The surface this binder covers is a mostly helical patch on a CheY subfamily protein from Cyanophyceae. Two tyrosines, a phenylalanine and a tryptophan offer broad rings to pack against, while arginines, a lysine and several acidic residues provide partners for salt bridges and hydrogen bonds. The binder is a 72-residue minibinder that meets this patch with two helices.

Target sequence: MKTVLVVEDTKSDQLLVQGLLKSMGTEAVICNNADEALEWLNKNTVPDLIMLDIVMPDISGYDLCRKIRGELALEDVPIVFCSTKNEDYDRFWALRQGGNAYLIKPYSPIELMKTVKPYIS

Starting binder: SEERERLRRRVRDAGYAVMAVDERLEEVQRRLAAHGGAFPEAKRRLAALRESLRQLGDRLYELYHAIEEEPQ

The two are predicted to dock like this:
Amino acid sequence: MKTVLVVEDTKSDQLLVQGLLKSMGTEAVICNNADEALEWLNKNTVPDLIMLDIVMPDISGYDLCRKIRGELALEDVPIVFCSTKNEDYDRFWALRQGGNAYLIKPYSPIELMKTVKPYIS
Amino acid sequence: SEERERLRRRVRDAGYAVMAVDERLEEVQRRLAAHGGAFPEAKRRLAALRESLRQLGDRLYELYHAIEEEPQ
């Protein structure tokens, strides 16, 4: 069974992602913020995918991505960014920070599944 | 406004230029790594330079969005 770590502070988005990932045969681990995500990653086996909101209450998803790649040295785990920012520069910058894909909010269930499936199939 | 968009485009272009420079330095870093323990000072200087470029890129990205959000 594949495991996806989801860093999302909005409960309705958490429930949506969790339900969709379950329907795809994966387990979702929900973290409300960057501190919870870092704590979980230090205590557990590397997940098969990490999904990060860019706008979060403590540090940005970009900062968290840098910590995952640098401080935790998790260079290979796929990271998908989620953001309301929809310009090419936003997407390109995200990829330079160490991300693998970019999902624009609001997204449909189909858009989520298409984006995530390559990393958990 | 027209001026706001012009400013944003120039900042964005600078951000792309920083990323392009870093991409070339990334190739240098890979080639240095292929020589094992050789070039330890160059590796250290290159890592520091790439971190400076990352910080510059980060500030340019922040500026790009700050210009959009500022009242006229």

Every structure and every effect on binding here is a computed estimate, and none was measured.

In the starting model, the binder's first helix laid Arg12, Tyr16 and Met19 against the target's Tyr89, and its Asp22 and Glu26 paired with the target's Arg96. The second helix set Tyr61 among the target's Tyr62, Tyr89, Asp90 and Trp93. Each candidate was built on the best design so far.

The first candidate, Arg54→Glu + Tyr64→Asn, was predicted to fall far short of the starting design. On the second helix, Arg54 had rested against the target's Arg66 despite their shared charge, while Tyr64 had touched the target's Tyr89 and hydrogen-bonded to its Glu87. The candidate could not be placed reliably on the target. Losing the tyrosine ring may have outweighed any better charge match, but the two effects cannot be separated.

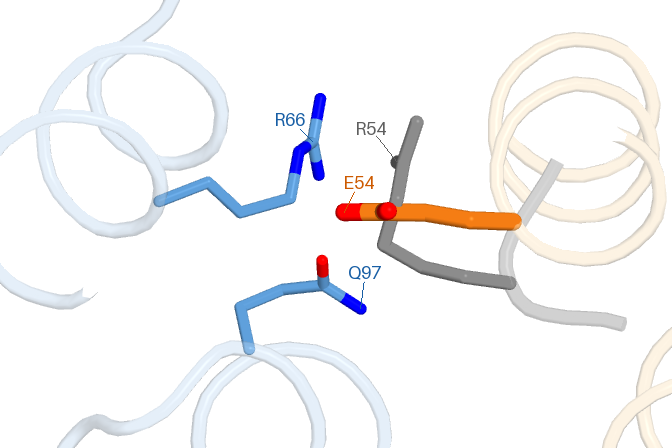
Arg54→Glu near the target's Arg66 and Gln97, with the old side chain in gray, the new one in orange and target residues in blue. The close-ups each come from a single predicted structure, whose polar contacts are dashed; a bond that most other predictions lack is treated as absent in the text.

The Arg54→Leu + Glu69→His changes seemed to hurt predicted binding. Leucine removed the positive charge beside the target's Arg66, and histidine replaced a glutamate late in the second helix that had only grazed the target's Lys85. The modelled complex was too uncertain to show what caused the loss.

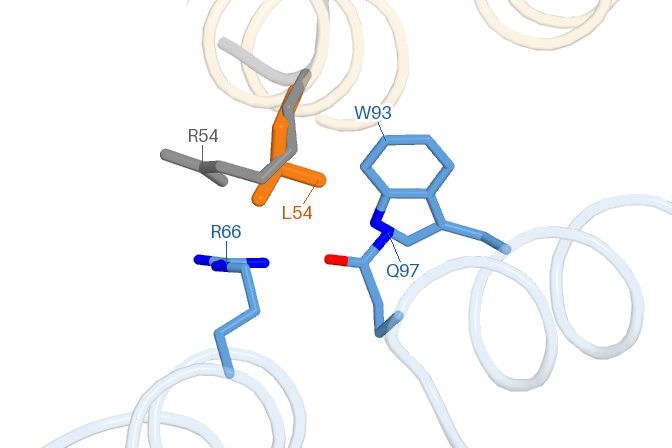
Arg54→Leu beside the target's Arg66, Trp93 and Gln97.

Predicted affinity following Arg12→Lys + Tyr61→Trp rose sharply. Lys12 leaned on the target's Tyr89 as arginine had. Trp61 kept the hydrogen bonds to the target's Tyr62 and Asp90, and its larger ring also reached the target's Ile54 and Lys85. Elsewhere, the binder's Val18 met the target's Trp93, Gln55 bonded to the target's Asp63, and Asp58 shifted its packing from the target's Trp93 to Tyr62. Fuller packing around position 61 is a plausible explanation, though neither change was tested alone. Both were carried forward.

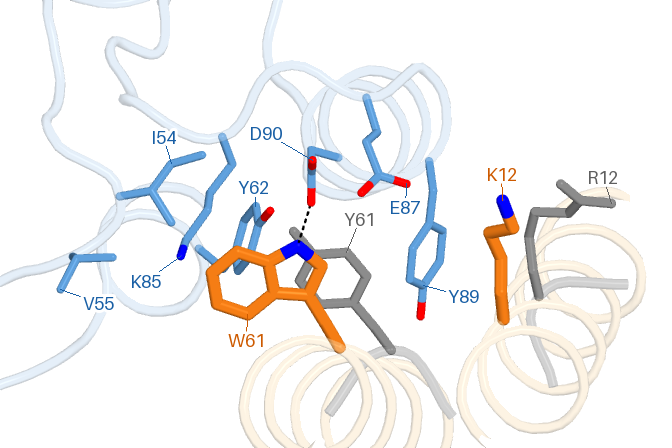
Arg12→Lys + Tyr61→Trp with the target's Ile54, Tyr62, Lys85, Tyr89 and Asp90.

Taken on its own, Met19→Leu appeared to strongly disfavor binding in the model. From the first helix, methionine had touched the target's Tyr89, Phe92, Trp93 and Arg96. Leucine retained only Trp93 and Arg96, and a new backbone hydrogen bond between the binder's Asp22 and that arginine did not compensate. The shorter, branched side chain probably lacked the reach to span the aromatic cluster.

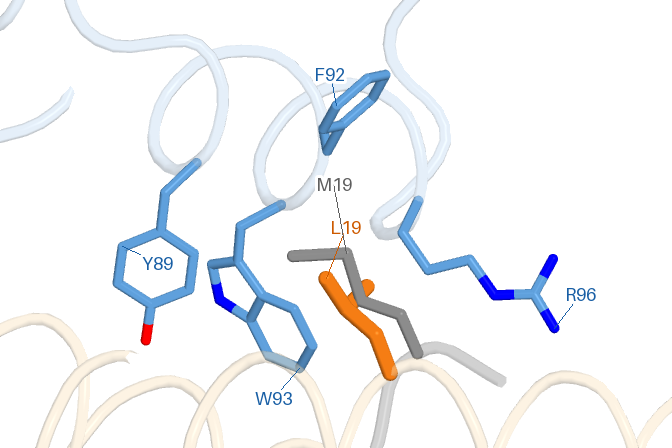
Met19→Leu among the target's Tyr89, Phe92, Trp93 and Arg96.

With Glu26→Asp, the binder was predicted to underperform the best design so far. Glutamate had formed a salt bridge from the first helix to the target's Arg96, whereas aspartate made no lasting contact. The charge was the same, so the missing methylene group likely left it too far away.

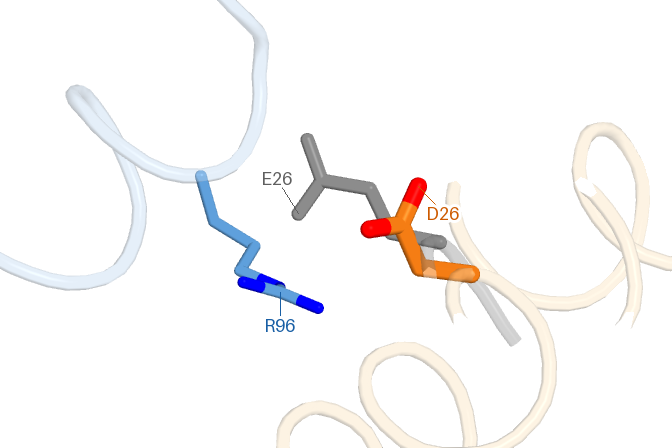
Glu26→Asp and the target's Arg96.

The Asp22→Glu change seemed to weaken computed binding. One helical turn from position 26, the longer acid kept its salt bridge to the target's Arg96 and added packing against Trp93. The binder's Arg50 also no longer sat close to that arginine. These shifts look harmless or helpful, so the contacts do not explain the result.

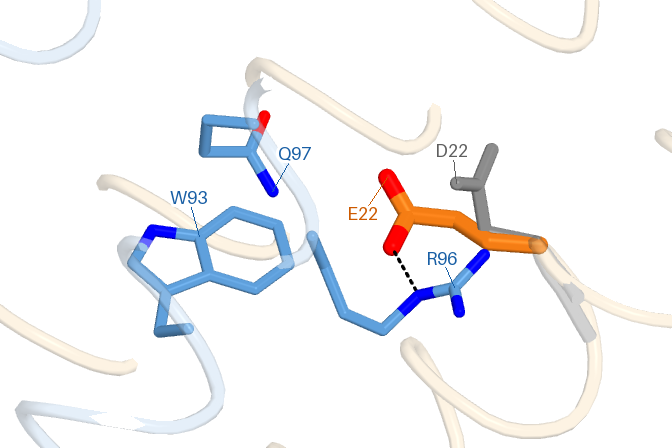
Asp22→Glu near the target's Trp93, Arg96 and Gln97.

Modelled affinity after His65→Arg dropped steeply. On the second helix, histidine had nestled against the target's Lys85 and hydrogen-bonded to its Asp90. No dependable binding arrangement emerged for arginine. A long, positive side chain may fit poorly where a compact ring sat beside a lysine.

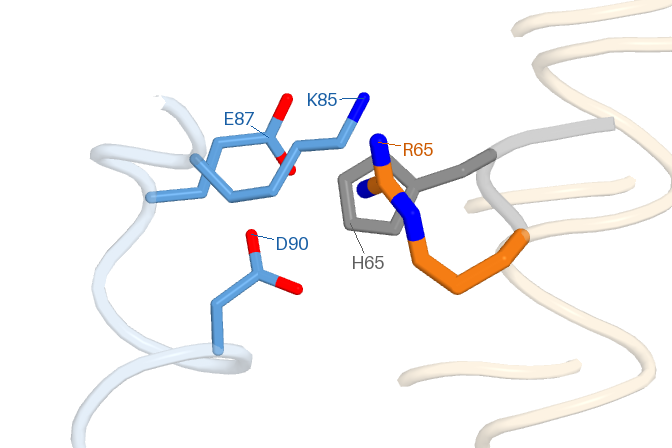
His65→Arg with the target's Lys85, Glu87 and Asp90.

Taken together, Tyr16→Ala + Trp61→Phe appeared highly unfavorable for predicted binding. Tyr16 had covered the target's Tyr89 and Phe92 and bonded to the backbone of Tyr89. Alanine has neither the ring nor the hydroxyl for that job, and phenylalanine lacks the ring nitrogen through which Trp61 could donate a hydrogen bond. Either loss could have mattered, and the binder's new position was unresolved.

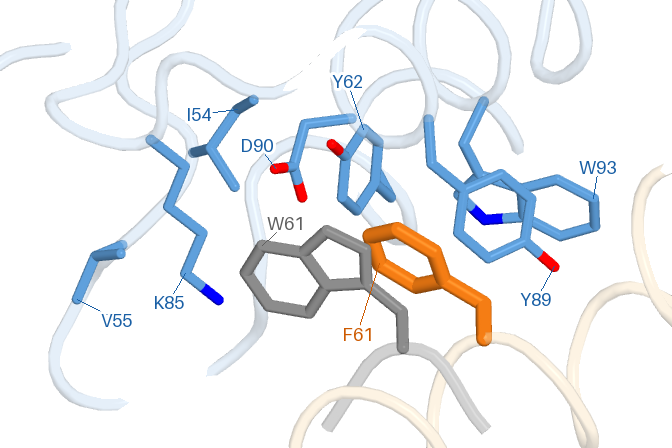
Trp61→Phe among the target's Tyr62, Tyr89, Asp90 and Trp93.

The candidate with Lys12→Arg + Tyr16→Lys was computed to trail the best design so far by a wide margin, and it found no convincing fit. Arginine had already packed against the target's Tyr89 in the starting design, so suspicion falls on trading the ring of Tyr16 for a charge beside the target's aromatics. The return to arginine may still have contributed.

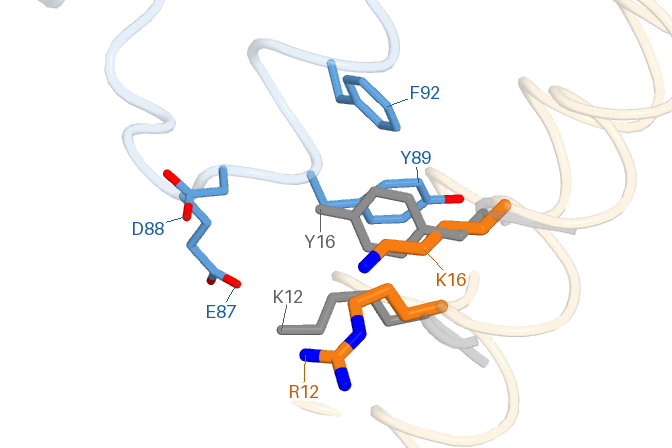
Lys12→Arg + Tyr16→Lys near the target's Glu87, Asp88, Tyr89 and Phe92.

The Val18→Tyr + His65→Leu changes seemed to do heavy damage to predicted binding. Tyrosine put a bulky ring where the first helix's small valine had touched the target's Trp93, and leucine could not supply histidine's hydrogen bond to the target's Asp90. Crowding and a lost polar partner are both possible causes, but there was no trustworthy complex to check them against.

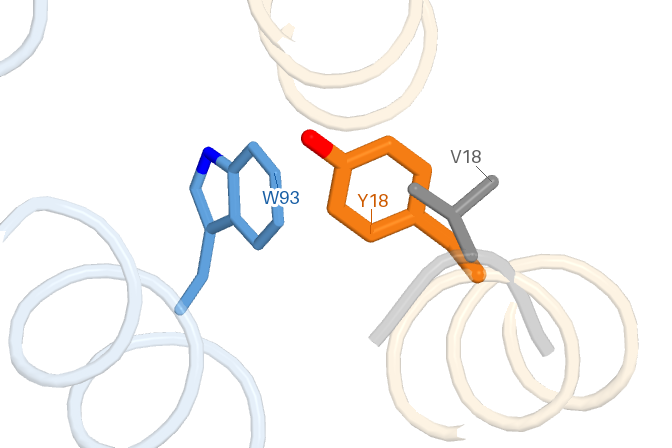
Val18→Tyr, laid onto the earlier design's pose, beside the target's Trp93.

Expected affinity following Glu23→Asp + Leu60→Phe decreased greatly. Asp23 turned a glancing contact with the target's Arg96 into a salt bridge, while Phe60, like leucine, only brushed the target's Tyr89. The binder's Met19 gained a backbone hydrogen bond to Arg96, but its Glu26 lost the salt bridge there. Also gone were Tyr16's bond to the target backbone and Val18's packing against the target's Trp93. The new contacts apparently came at the expense of more useful ones.

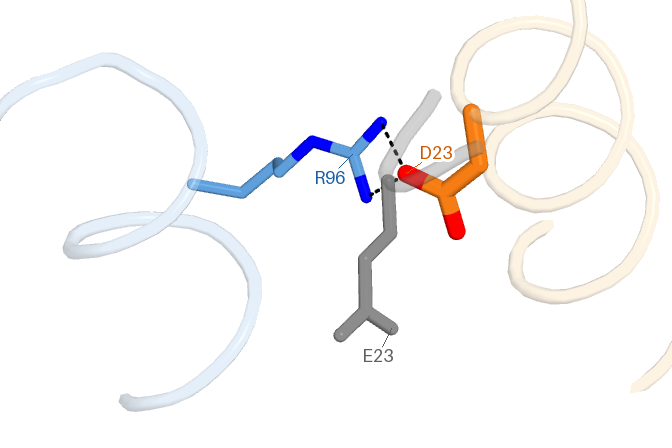
Glu23→Asp and the target's Arg96.

By itself, Arg54→His appeared to favor binding in the model. Arginine had been lying against the target's Arg66 and Trp93. Histidine kept only the Arg66 contact, and the binder's Trp61 gained a backbone hydrogen bond to the target's Tyr89. A mostly neutral ring may preserve packing while easing repulsion, although removing the positive charge had not been enough in the earlier paired changes to glutamate and leucine. His54 joined Lys12 and Trp61 in the best design so far.

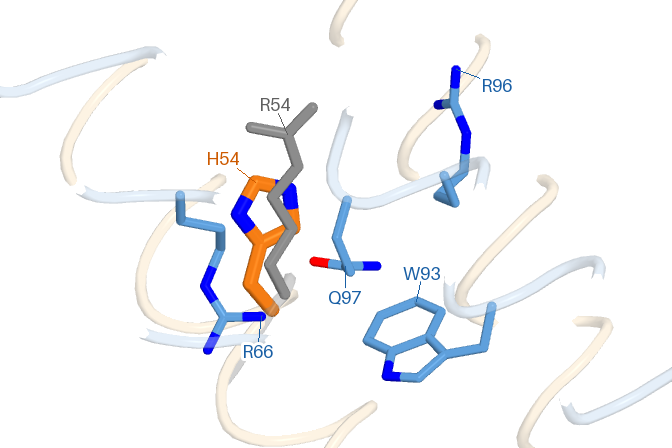
Arg54→His with the target's Arg66, Trp93, Arg96 and Gln97.

Carrying Val18→Asp + Tyr64→Phe, the binder was predicted to do worse than this updated design. Asp18 largely lost valine's contact with the target's Trp93, whose ring face is a poor match for a carboxylate. Phe64 still lay against the target's Glu87 and Tyr89 but had no hydroxyl to bond with Glu87. The backbone hydrogen bond at the binder's Trp61 disappeared too.

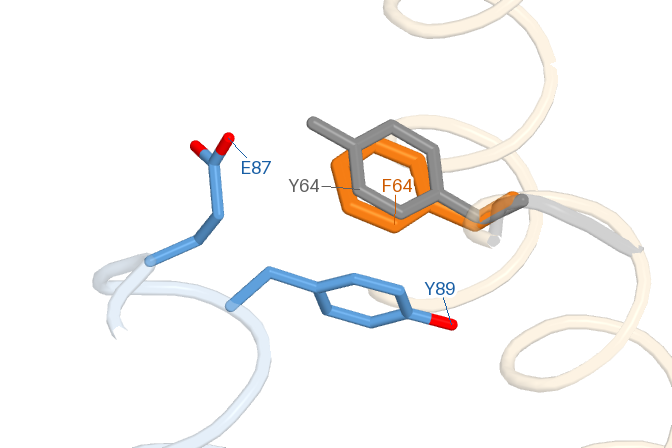
Tyr64→Phe beside the target's Glu87 and Tyr89.

The Asp58→Ser + Trp61→Tyr changes seemed to hurt modelled binding. Although near the target's negative Asp63, the second helix's Asp58 had by now formed a salt bridge to the target's Arg66 and a hydrogen bond to its Trp93. Serine merely touched Trp93, and Tyr61 no longer reached the target's Ile54 or Lys85. The binder's Glu51 and His54 made new polar contacts with Arg66, but its Tyr16, Val18 and Met19 all gave up interactions, suggesting that the first helix had loosened.

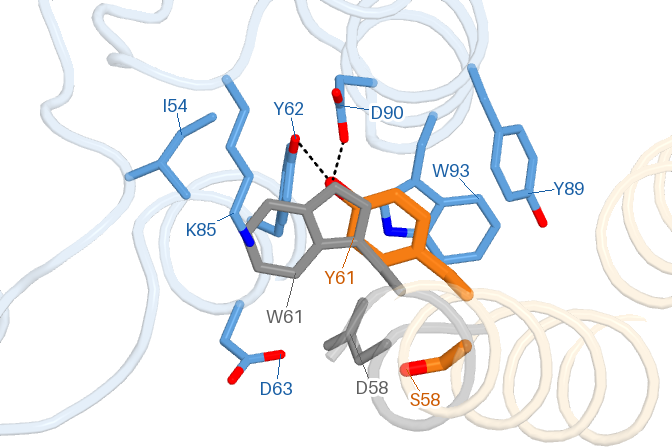
Asp58→Ser + Trp61→Tyr among the target's Tyr62, Asp63, Tyr89, Asp90 and Trp93.

Predicted affinity after Asp58→Gln fell sharply. Glutamine preserved the packing against the target's Tyr62 and the hydrogen bond to its Trp93, and the binder's His54 gained a bond to the target's Gln97. However, the salt bridge to the target's Arg66 vanished, along with the same first-helix interactions as in the previous candidate. Aspartate's charge was probably worth more than any repulsion from the target's Asp63 cost.

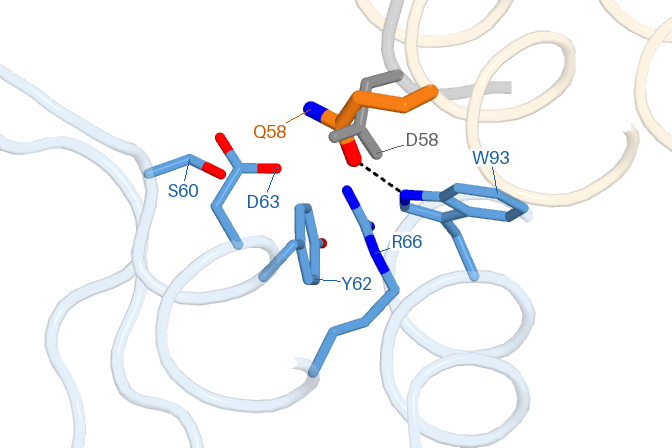
Asp58→Gln near the target's Tyr62, Asp63, Arg66 and Trp93.

On its own, Glu69→Asp appeared neutral for computed binding. In this design both acids could form a salt bridge with the target's Lys85, perhaps because the flexible lysine accommodated either length. An added bridge between the binder's Lys12 and the target's Glu87 brought no clear benefit, and Glu69 stayed.

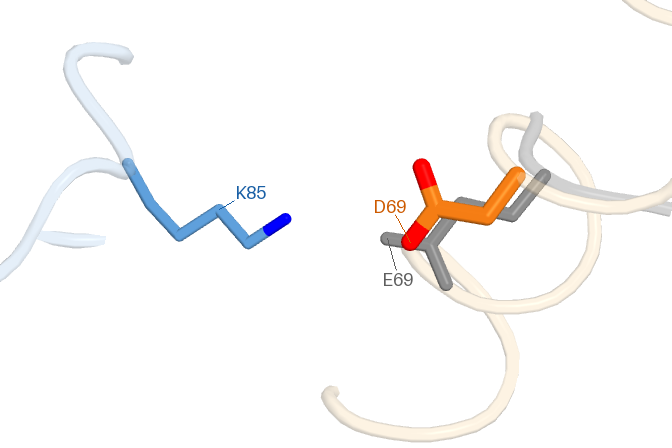
Glu69→Asp and the target's Lys85.

The Asp22→Gln + His54→Leu candidate was predicted to perform far below the best design so far. Gln22 touched the target's Trp93 but offered its Arg96 only a hydrogen bond in place of a salt bridge. Leu54 remained against the target's Arg66, while the binder's Gln55 lost its bond to the target's Asp63. Weaker polar pairing on both helices may explain the drop.

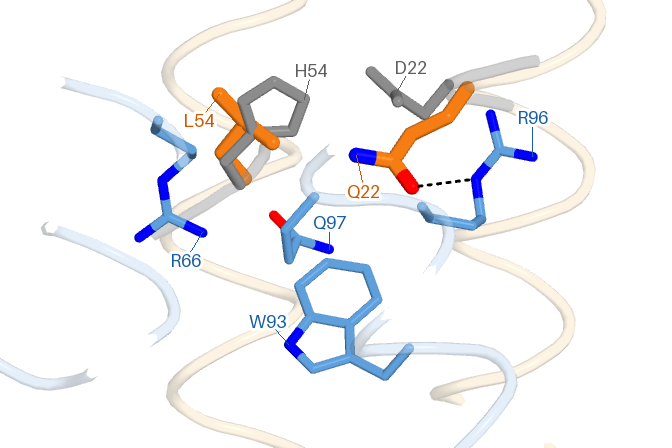
Asp22→Gln + His54→Leu with the target's Arg66, Trp93, Arg96 and Gln97.

The Lys12→Glu + Asp58→Leu changes seemed to hurt predicted binding badly. Glutamate reversed the charge of a residue resting on the target's Tyr89, not far from its acidic Glu87. Leucine could not reproduce aspartate's polar links to the target's Arg66 and Trp93. The binder's placement was uncertain, so both explanations remain tentative.

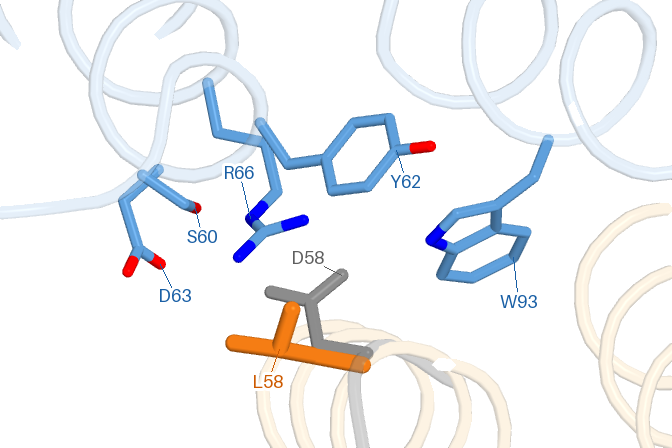
Asp58→Leu, laid onto the earlier design's pose, near the target's Tyr62, Asp63, Arg66 and Trp93.

Computed affinity following Trp61→Leu + Ile67→Leu increased. Leu61 tucked against the target's Tyr62, Tyr89, Asp90 and Trp93 and kept the backbone hydrogen bond to Tyr89. It gave up tryptophan's other hydrogen bonds and its reach to the target's Ile54 and Lys85. Position 67, further along the second helix, made no persistent target contact before or after. The contacts do not account for the gain. Leucine's strong preference for helices might have helped at either position, and both changes were kept.

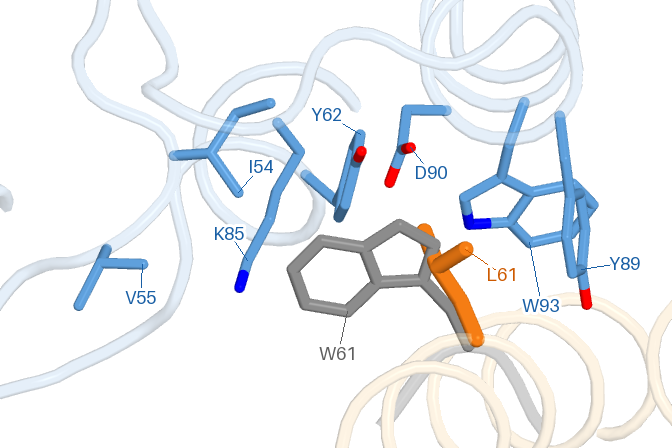
Trp61→Leu among the target's Ile54, Tyr62, Lys85, Tyr89, Asp90 and Trp93.

That candidate was the best design overall. It carried Arg12→Lys + Arg54→His + Tyr61→Leu + Ile67→Leu, had a confidently modelled interface, and was predicted to bind far better than the start.

Final binder: SEERERLRRRVKDAGYAVMAVDERLEEVQRRLAAHGGAFPEAKRRLAALRESLHQLGDRLLELYHALEEEPQ

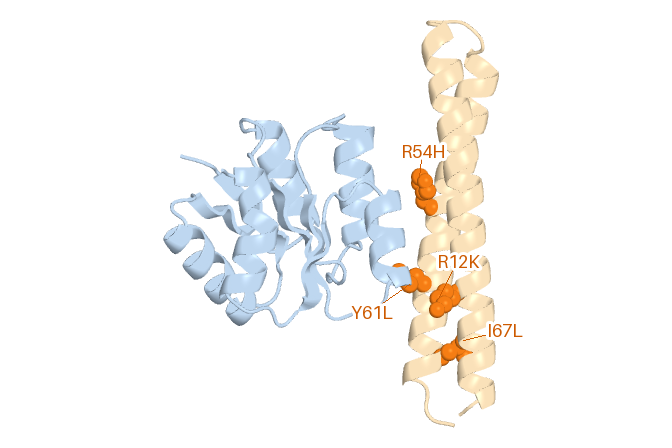
The whole final complex, with the target in pale blue, the binder in pale orange and side chains that differ from the start as orange spheres.

The predictions favor a binder that covers the target's Tyr89, Phe92 and Trp93 with a long, flexible methionine at position 19. Evidence from paired changes also supports lysine at 12, tyrosine at 16 and a small hydrophobic residue at 18. The target's Arg96 is best served by acids of particular lengths, aspartate at binder position 22 and glutamate at 26.

On the second helix, the predictions favor histidine at 54 and aspartate at 58 facing the target's Arg66, and histidine at 65 between its Lys85 and Asp90. Binder position 61 appears to need hydrophobic packing but not necessarily a ring, since leucine did best there when accompanied by Leu67. Tyrosine is the safest choice at 64, and either acid serves at 69. They argue against shortening Met19 or Glu26, neutralizing Asp22 or Asp58, removing the ring of Tyr16, or placing arginine at 54 or 65 beside the target's positive charges.